# Minibinder design against a Leclercia VOC family protein

Target, a VOC family protein from Leclercia: MSLTTGVHHIGLAVSKLEESAGFFTKLLGWEEVKQREDYPAIFVRDGAIMITLWKTQTEEPVNFDRKKNVGLHHLALRVKTKAALFEILEVLKANNIEIEFEPALIREGPSMHMMCYDPSGIRIEFHYSE

Starting binder: NEELLKEARRVLRRYAKVRGNEFAETMLAGYLMMYRALKGNEEAQDKLTREMIEVLRRLIARYEAQAQ

The predicted pose of the binder on its target:
Amino acid sequence: MSLTTGVHHIGLAVSKLEESAGFFTKLLGWEEVKQREDYPAIFVRDGAIMITLWKTQTEEPVNFDRKKNVGLHHLALRVKTKAALFEILEVLKANNIEIEFEPALIREGPSMHMMCYDPSGIRIEFHYSE
Amino acid sequence: NEELLKEARRVLRRYAKVRGNEFAETMLAGYLMMYRALKGNEEAQDKLTREMIEVLRRLIARYEAQAQ
Repeated sequence: MSLTTGVHHIGLAVSKLEESAGFFTKLLGWEEVKQREDYPAIFVRDGAIMITLWKTQTEEPVNFDRKKNVGLHHLALRVKTKAALFEILEVLKANNIEIEFEPALIREGPSMHMMCYDPSGIRIEFHYSE
Repeated sequence: NEELLKEARRVLRRYAKVRGNEFAETMLAGYLMMYRALKGNEEAQDKLTREMIEVLRRLIARYEAQAQ
């Protein structure tokens, strides 16, 4: 028996706070639930998890680099249908989001995924599984 | 289901008018890839087609709301 039941929230340090918040709210339809003016920070949710976005505290932040920095390699978000991957693809293209790869089968499937980067360069996966 | 495929074609052509032929071809290629992977499962193919119609309708509505 695990002593935990799931992810409550994930805190991300972001270099482009408003743009990263807009990625979740304006593009993915998440809800902004709180702002903190002092850090600053913006909190967003999709009904399953919360992401807390925290502005980097320097004008020269160290960029996200999954190969050099201990920490996050990527964040995977569940989608409800295969078709949702193509809807997300279109929305991301229309808003000039960097796409690493477009919807593809994971091995022989039926699971599918795609990969992109948020405006602060954090690696985001969208994952469909049965 | 011939009626469902007719509806999908109509919605895709409307999407092409709003977004452009190149974008509609990309959506069609993705749809056909998934559709062919479901060969022999007509129920799953119909479900996929309905889901894609809904996606295209939402995208059309999104872009029409942004027009002006």

None of these binders was made or assayed, so every structure and every effect on binding described here is a computed prediction.

## Binder helix 2 and its neighbours

The first variant was p.Met33Arg/p.Leu48Phe/p.Met52Phe, with one substitution in binder helix 2 and two in helix 3. The old residues had no assignable contacts, because the starting design could not be placed reliably on the target. The variant ranked better and became the incumbent. Phe48 lay against target Lys82, Ala83 and Phe86, Phe52 also met Phe86, and Arg33 grazed target Phe86 and Pro103. Two aromatic rings plausibly gave the binder a nonpolar surface to seat on the target helix, although no substitution was tried alone.

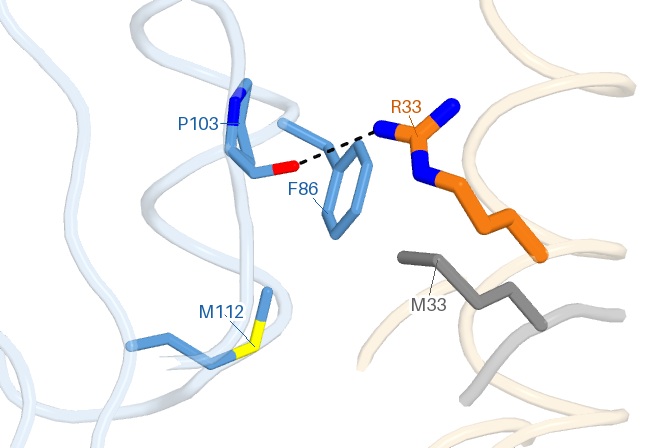
Close-up of p.Met33Arg with target Phe86, Pro103 and Met112, showing the old side chain in gray, the new one in orange and target residues in blue. Throughout, dashed lines are the polar contacts of just the one model drawn; the text follows the consensus of the predictions, so the two can differ.

Next, p.Met34Val shortened a helix 2 side chain that had rested on target Leu105 and Met112. It scored above the incumbent and was kept. Val34 retained Met112 and exchanged Leu105 for Phe86, while binder Arg62 lost its packing against target Val91. A compact, branched residue may have let helix 2 settle closer to Phe86.

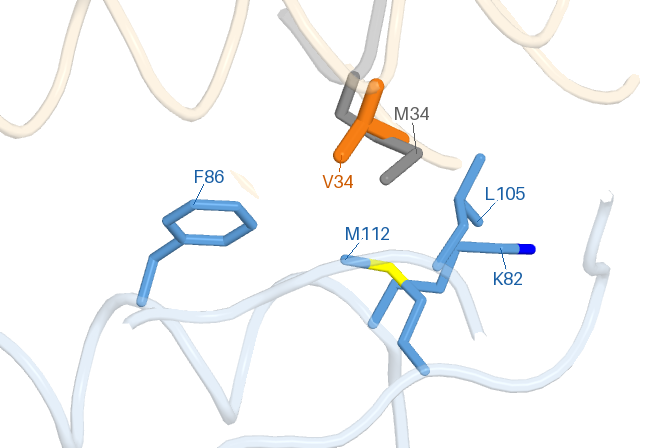
Position 34 in p.Met34Val, with target Lys82, Phe86, Leu105 and Met112.

In p.Leu5Ala/p.Thr26Ser, the helix 1 leucine had made no consistent target contact, and the helix 2 threonine had brushed target Leu89, Lys93 and Glu102. The pair ranked higher, and both were carried forward. Ala5 stayed off the interface, Ser26 only skimmed Lys93, and binder Arg19 gained packing against target Glu90. Trimming these side chains may have eased the fit, but the contacts did not reveal which one mattered.

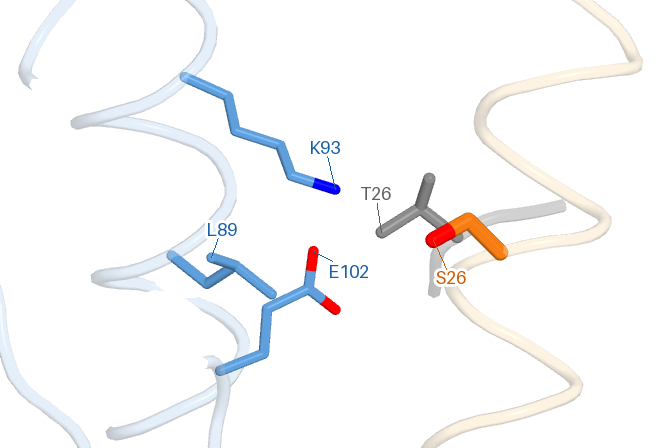
The p.Thr26Ser site beside target Leu89, Lys93 and Glu102.

The substitution p.Leu38Asp put a negative charge in helix 2, where leucine had only lightly touched target Lys82. This variant ranked better and took over as the incumbent. Asp38 formed a salt bridge with Lys82, and binder Val34 now lay against the same lysine. The likely gain came from replacing a poorly used hydrophobic group with a partner for the lysine's positive tip.

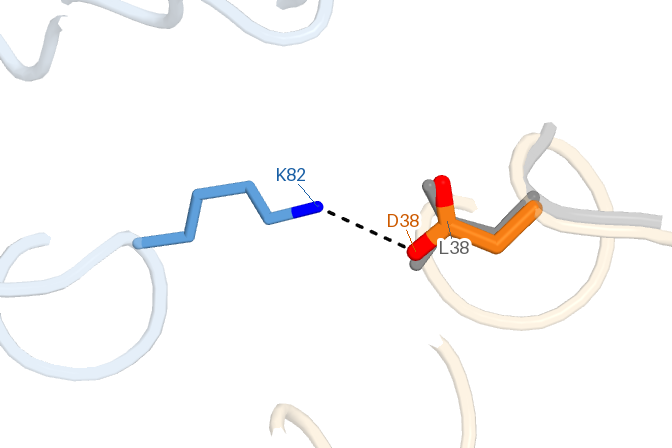
Target Lys82 and the p.Leu38Asp substitution.

## Along the target helix toward Glu90

The variant p.Arg19Ala/p.Phe52His/p.Arg62Phe touched two binder helices. In helix 1, Arg19 had lain along target Glu90 and formed a salt bridge with it. In helix 3, Phe52 had rested on target Phe86, and Arg62 had grazed target Lys26 and Val91. The variant scored far below the incumbent. Ala19 and Phe62 made no lasting contacts, and His52 just reached target Ala83. Binder Tyr63 lost its hydrogen bond and packing with Glu90, although binder Met27 gained contact there. Weakening the Phe86 and Glu90 regions together probably explained the drop, with no way to apportion it.

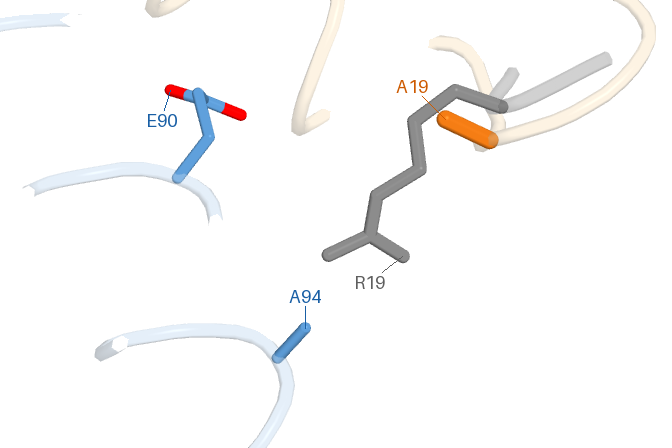
Close-up of p.Arg19Ala with target Glu90 and Ala94.

Then came p.Tyr15Ala/p.Phe52Ile/p.Val55Thr. Tyr15 in helix 1 had hydrogen-bonded to target Glu90, Phe52 had contacted target Phe86, and Val55 in helix 3 had sat on target Ala83 and Glu87. The result ranked far worse. Ala15 lost touch with the target, Ile52 met Ala83 in place of Phe86, and Thr55 kept only Glu87. Binder Arg19 stopped packing against Glu90 as binder Phe23 began to. Isoleucine, though hydrophobic, apparently lacked the reach or flat face of phenylalanine, but the other two substitutions could also have been costly.

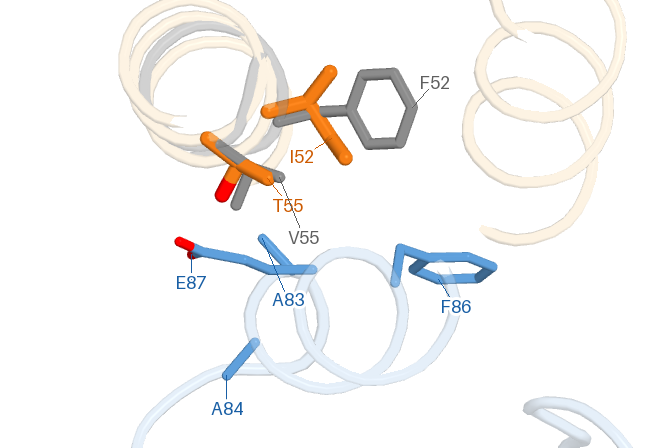
The p.Phe52Ile and p.Val55Thr sites with target Ala83, Ala84, Phe86 and Glu87.

On its own, p.Arg19Lys preserved the positive charge of the residue that had packed and paired with target Glu90. It ranked about level with the incumbent, and arginine stayed. Lys19 made only glancing contact with target Glu90 and Ala94, without the salt bridge. Binder Tyr15, Phe23 and Met27 all gained packing against Glu90, while binder Val34 lost target Lys82. The salt bridge thus seemed dispensable, perhaps because neighbouring residues could cover the glutamate.

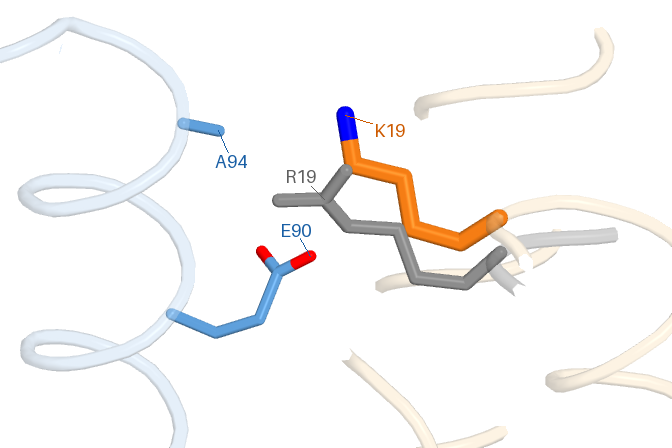
Position 19 in p.Arg19Lys, with target Glu90 and Ala94.

## The patch around target Lys82 and Phe86

With p.Val34Phe, a large ring replaced the valine that had nestled against target Lys82, Phe86 and Met112. The variant ranked much lower. Phe34 gave up Lys82 but spread across target Phe86, Pro103, Ala104, Leu105 and Met112. Binder Arg58 gained packing against target Glu87, while binder Phe52 came away from Phe86. The ring probably wedged the binder out of its seat, so broader local contact came at a price. Both methionine and phenylalanine had now fared worse than the smaller valine here.

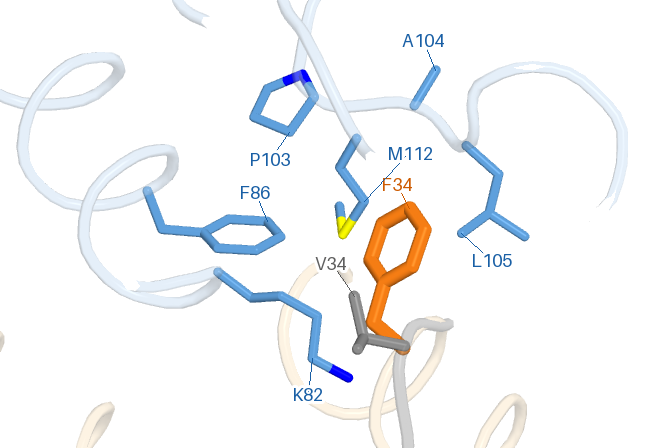
Close-up of p.Val34Phe among target Lys82, Phe86, Pro103, Ala104, Leu105 and Met112.

The substitution p.Phe48Tyr added a hydroxyl to the ring that had covered target Lys82, Ala83 and Phe86. It scored far below the incumbent. Tyr48 kept Lys82 and Ala83 but lost Phe86, as did binder Phe52. Further along, binder Arg19 and Tyr63 no longer packed against target Glu90. A buried hydroxyl needs both room and a hydrogen-bond partner, and this one may have lacked them, shifting the whole binder.

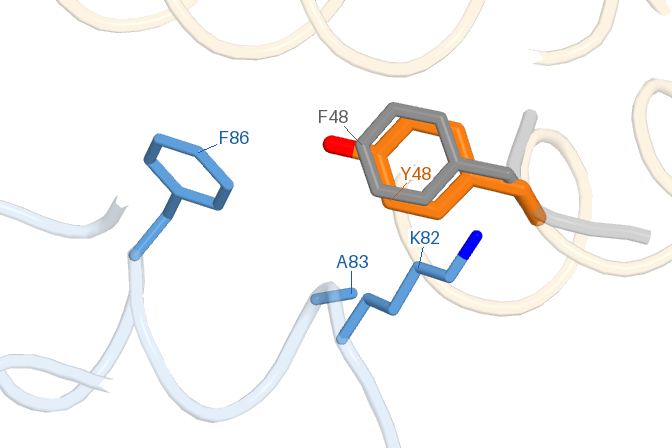
The p.Phe48Tyr site with target Lys82, Ala83 and Phe86.

## The face of binder helix 3

Three helix 3 positions changed in p.Phe48Glu/p.Glu51His/p.Leu59Asp. Phe48 had lain on target Lys82, Ala83 and Phe86, Glu51 on target Thr81, and Leu59 on target Glu87 and Glu90. This variant ranked far worse, and no dependable bound arrangement emerged. With no contacts to inspect, chemistry offered the only explanation: Glu48 brought charge to a nonpolar contact, and Asp59 would have faced two glutamates of like charge.

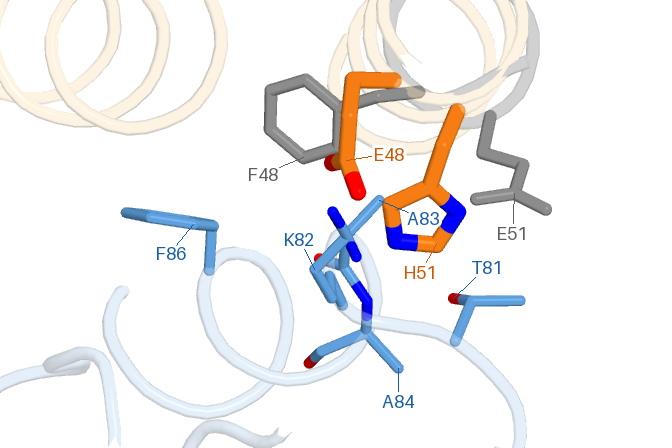
The p.Phe48Glu and p.Glu51His sites with target Thr81, Lys82, Ala83, Ala84 and Phe86, the variant overlaid on the earlier design's pose.

The same helix carried p.Glu51Met/p.Arg58Tyr/p.Leu59Tyr. Glu51 had contacted target Thr81, Arg58 had formed a salt bridge with target Glu87, and Leu59 had lain across Glu87 and Glu90. The combination ranked much lower, and its position on the target was uncertain. Removing the charge pair and crowding two tyrosines against the target helix were plausible causes, though neither was isolated.

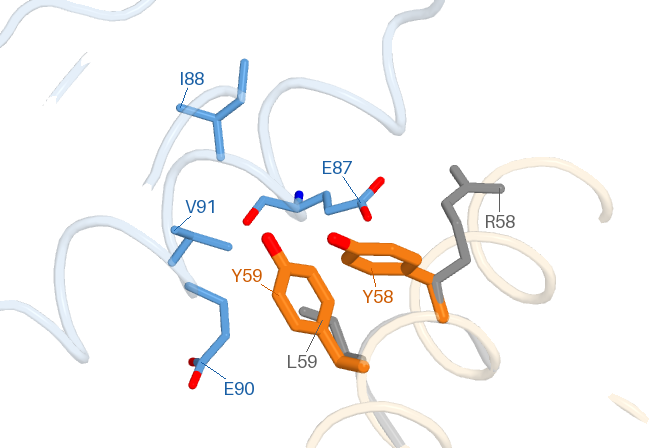
The p.Arg58Tyr and p.Leu59Tyr sites with target Glu87, Ile88, Glu90 and Val91, the variant superposed on the earlier design's pose.

## Binder helices 1 and 2 and the interface rim

In helix 1, p.Tyr15Phe removed the hydroxyl that had hydrogen-bonded to target Glu90. The variant scored above the incumbent and replaced it. Phe15 packed against Glu90, and binder Ser26 gained a hydrogen bond to target Lys93. A glutamate has a short nonpolar stem, and covering it may have been worth more than a hydrogen bond that competed with water.

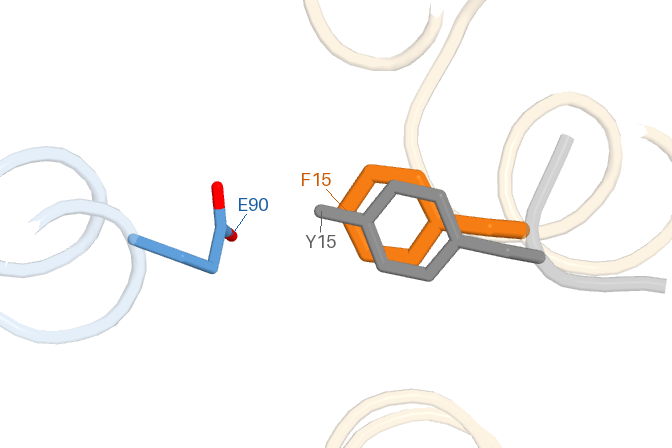
Target Glu90 and the p.Tyr15Phe substitution.

The helix 2 pair p.Glu25Arg/p.Met27Ile altered a glutamate with no regular target contact and a methionine that had leaned on target Phe86. It ranked worse. Arg25 stayed clear of the target, Ile27 only brushed Phe86, and binder Phe52 lost Phe86 as well. A new hydrogen bond from binder Arg62 to the backbone of target Lys26 did not make up the difference. Methionine's longer, flexible chain probably reached the ring better, although an effect of the charge reversal could not be excluded.

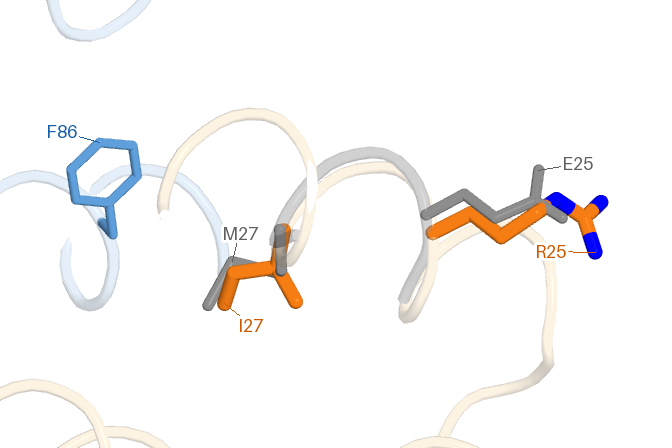
Close-up of p.Glu25Arg and p.Met27Ile with target Phe86.

In p.Arg13Glu/p.Phe15Tyr/p.Phe48Leu, Arg13 of helix 1 had been off the interface, Phe15 had lain against target Glu90, and Phe48 had spanned target Lys82, Ala83 and Phe86. The variant scored far below the incumbent. Glu13 made no stable contact, Tyr15 recovered its hydrogen bond to Glu90, and Leu48 merely grazed Lys82. Binder Arg19 lost its packing with Glu90 and binder Ser26 its bond to target Lys93, while binder Arg62 bonded to the backbone of target Lys26. Tyrosine had already ranked below phenylalanine at position 15, and leucine's poor coverage at 48 likely added to the loss.

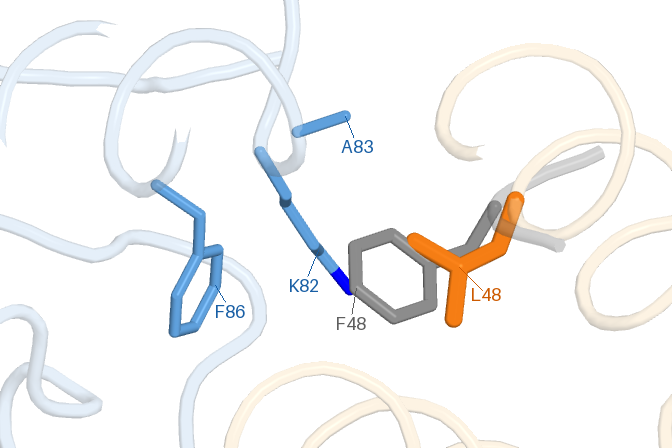
The p.Phe48Leu site with target Lys82, Ala83 and Phe86.

The substitution p.Arg36Glu reversed the charge of a helix 2 residue that had made no sustained target contact. The ranking was essentially unchanged, and the incumbent was retained. Glu36 also stayed away from the target, which presumably made its charge unimportant.

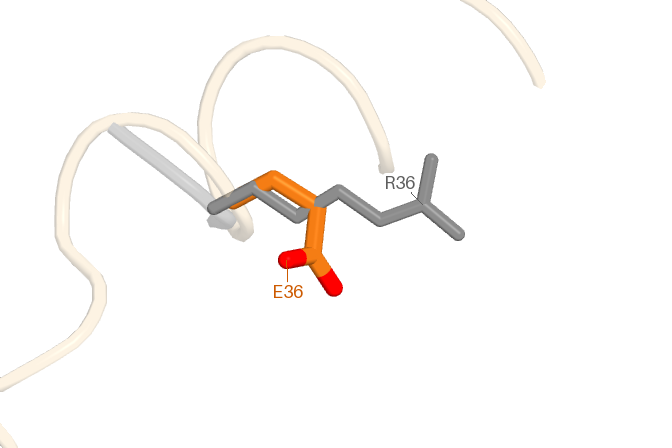
Close-up of p.Arg36Glu, with no target residue near enough to be drawn.

Also in helix 2, p.Ser26Gly/p.Tyr31Gln/p.Arg33Asn replaced a serine hydrogen-bonded to target Lys93, a tyrosine with no steady contact, and an arginine that had skimmed target Pro103. This variant scored about the same as the incumbent and was not adopted. None of the new residues held a contact with the target. Unless the effects cancelled, the Lys93 hydrogen bond and Arg33 contributed little, which suggested that the two phenylalanines had driven the first variant's gain.

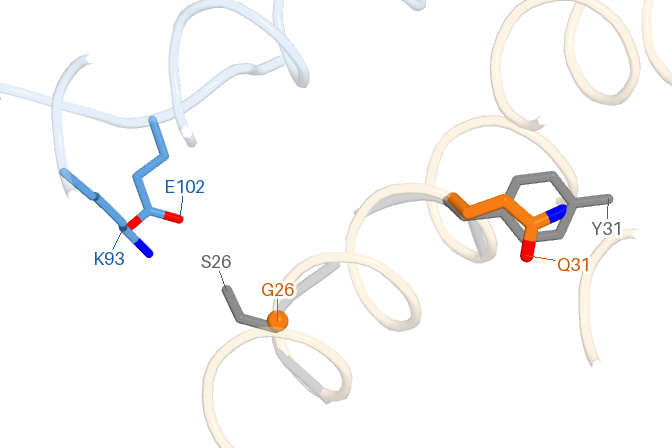
The p.Ser26Gly and p.Tyr31Gln sites with target Lys93 and Glu102.

## The resulting complex

The best design was the incumbent established by p.Tyr15Phe: NEELAKEARRVLRRFAKVRGNEFAESMLAGYLRVYRADKGNEEAQDKFTREFIEVLRRLIARYEAQAQ

It carried p.Leu5Ala/p.Tyr15Phe/p.Thr26Ser/p.Met33Arg/p.Met34Val/p.Leu38Asp/p.Leu48Phe/p.Met52Phe. It ranked far better than the starting design, and its interface was predicted with confidence.

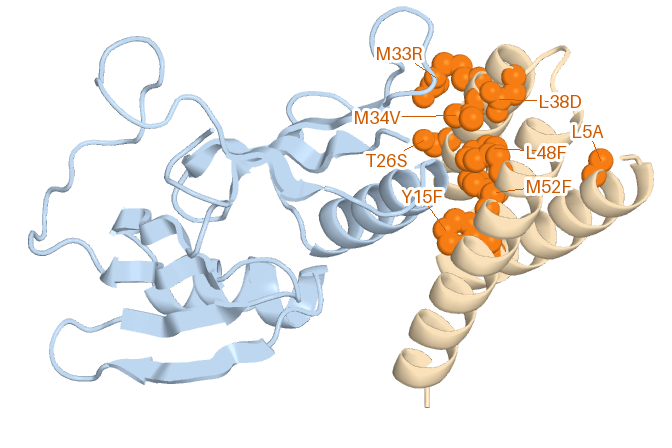
The whole final complex, with the target in pale blue, the binder in pale orange and side chains that differ from the start as orange spheres.

## What the predictions favored against this target

The predictions favored a nonpolar cluster around target Phe86, built from binder Met27, Val34, Phe48 and Phe52. The clearest evidence supported a small hydrophobic residue at 34 and a ring without a hydroxyl at 48. Met27 and Phe52 were changed only in combinations, but every variant in which position 52 lost its packing with Phe86 ranked lower.

Around this cluster, the favored design paired binder Asp38 with target Lys82 and binder Arg58 with target Glu87. Binder Glu51, Val55 and Leu59 lined the target from Thr81 to Glu90, though their individual worth was untested. At target Glu90, close packing seemed to matter more than any one polar bond: binder Phe15, Arg19, Leu59 and Tyr63 surrounded it, phenylalanine outranked tyrosine at 15, and lysine could stand in at 19.

Binder positions 26, 31, 33 and 36 tolerated the changes tried. The predictions argued against bulk at 34, polar groups at 48 and, less directly, smaller side chains at 48 or 52, an acid or a large ring at 59, and loss of the positive charge at 58.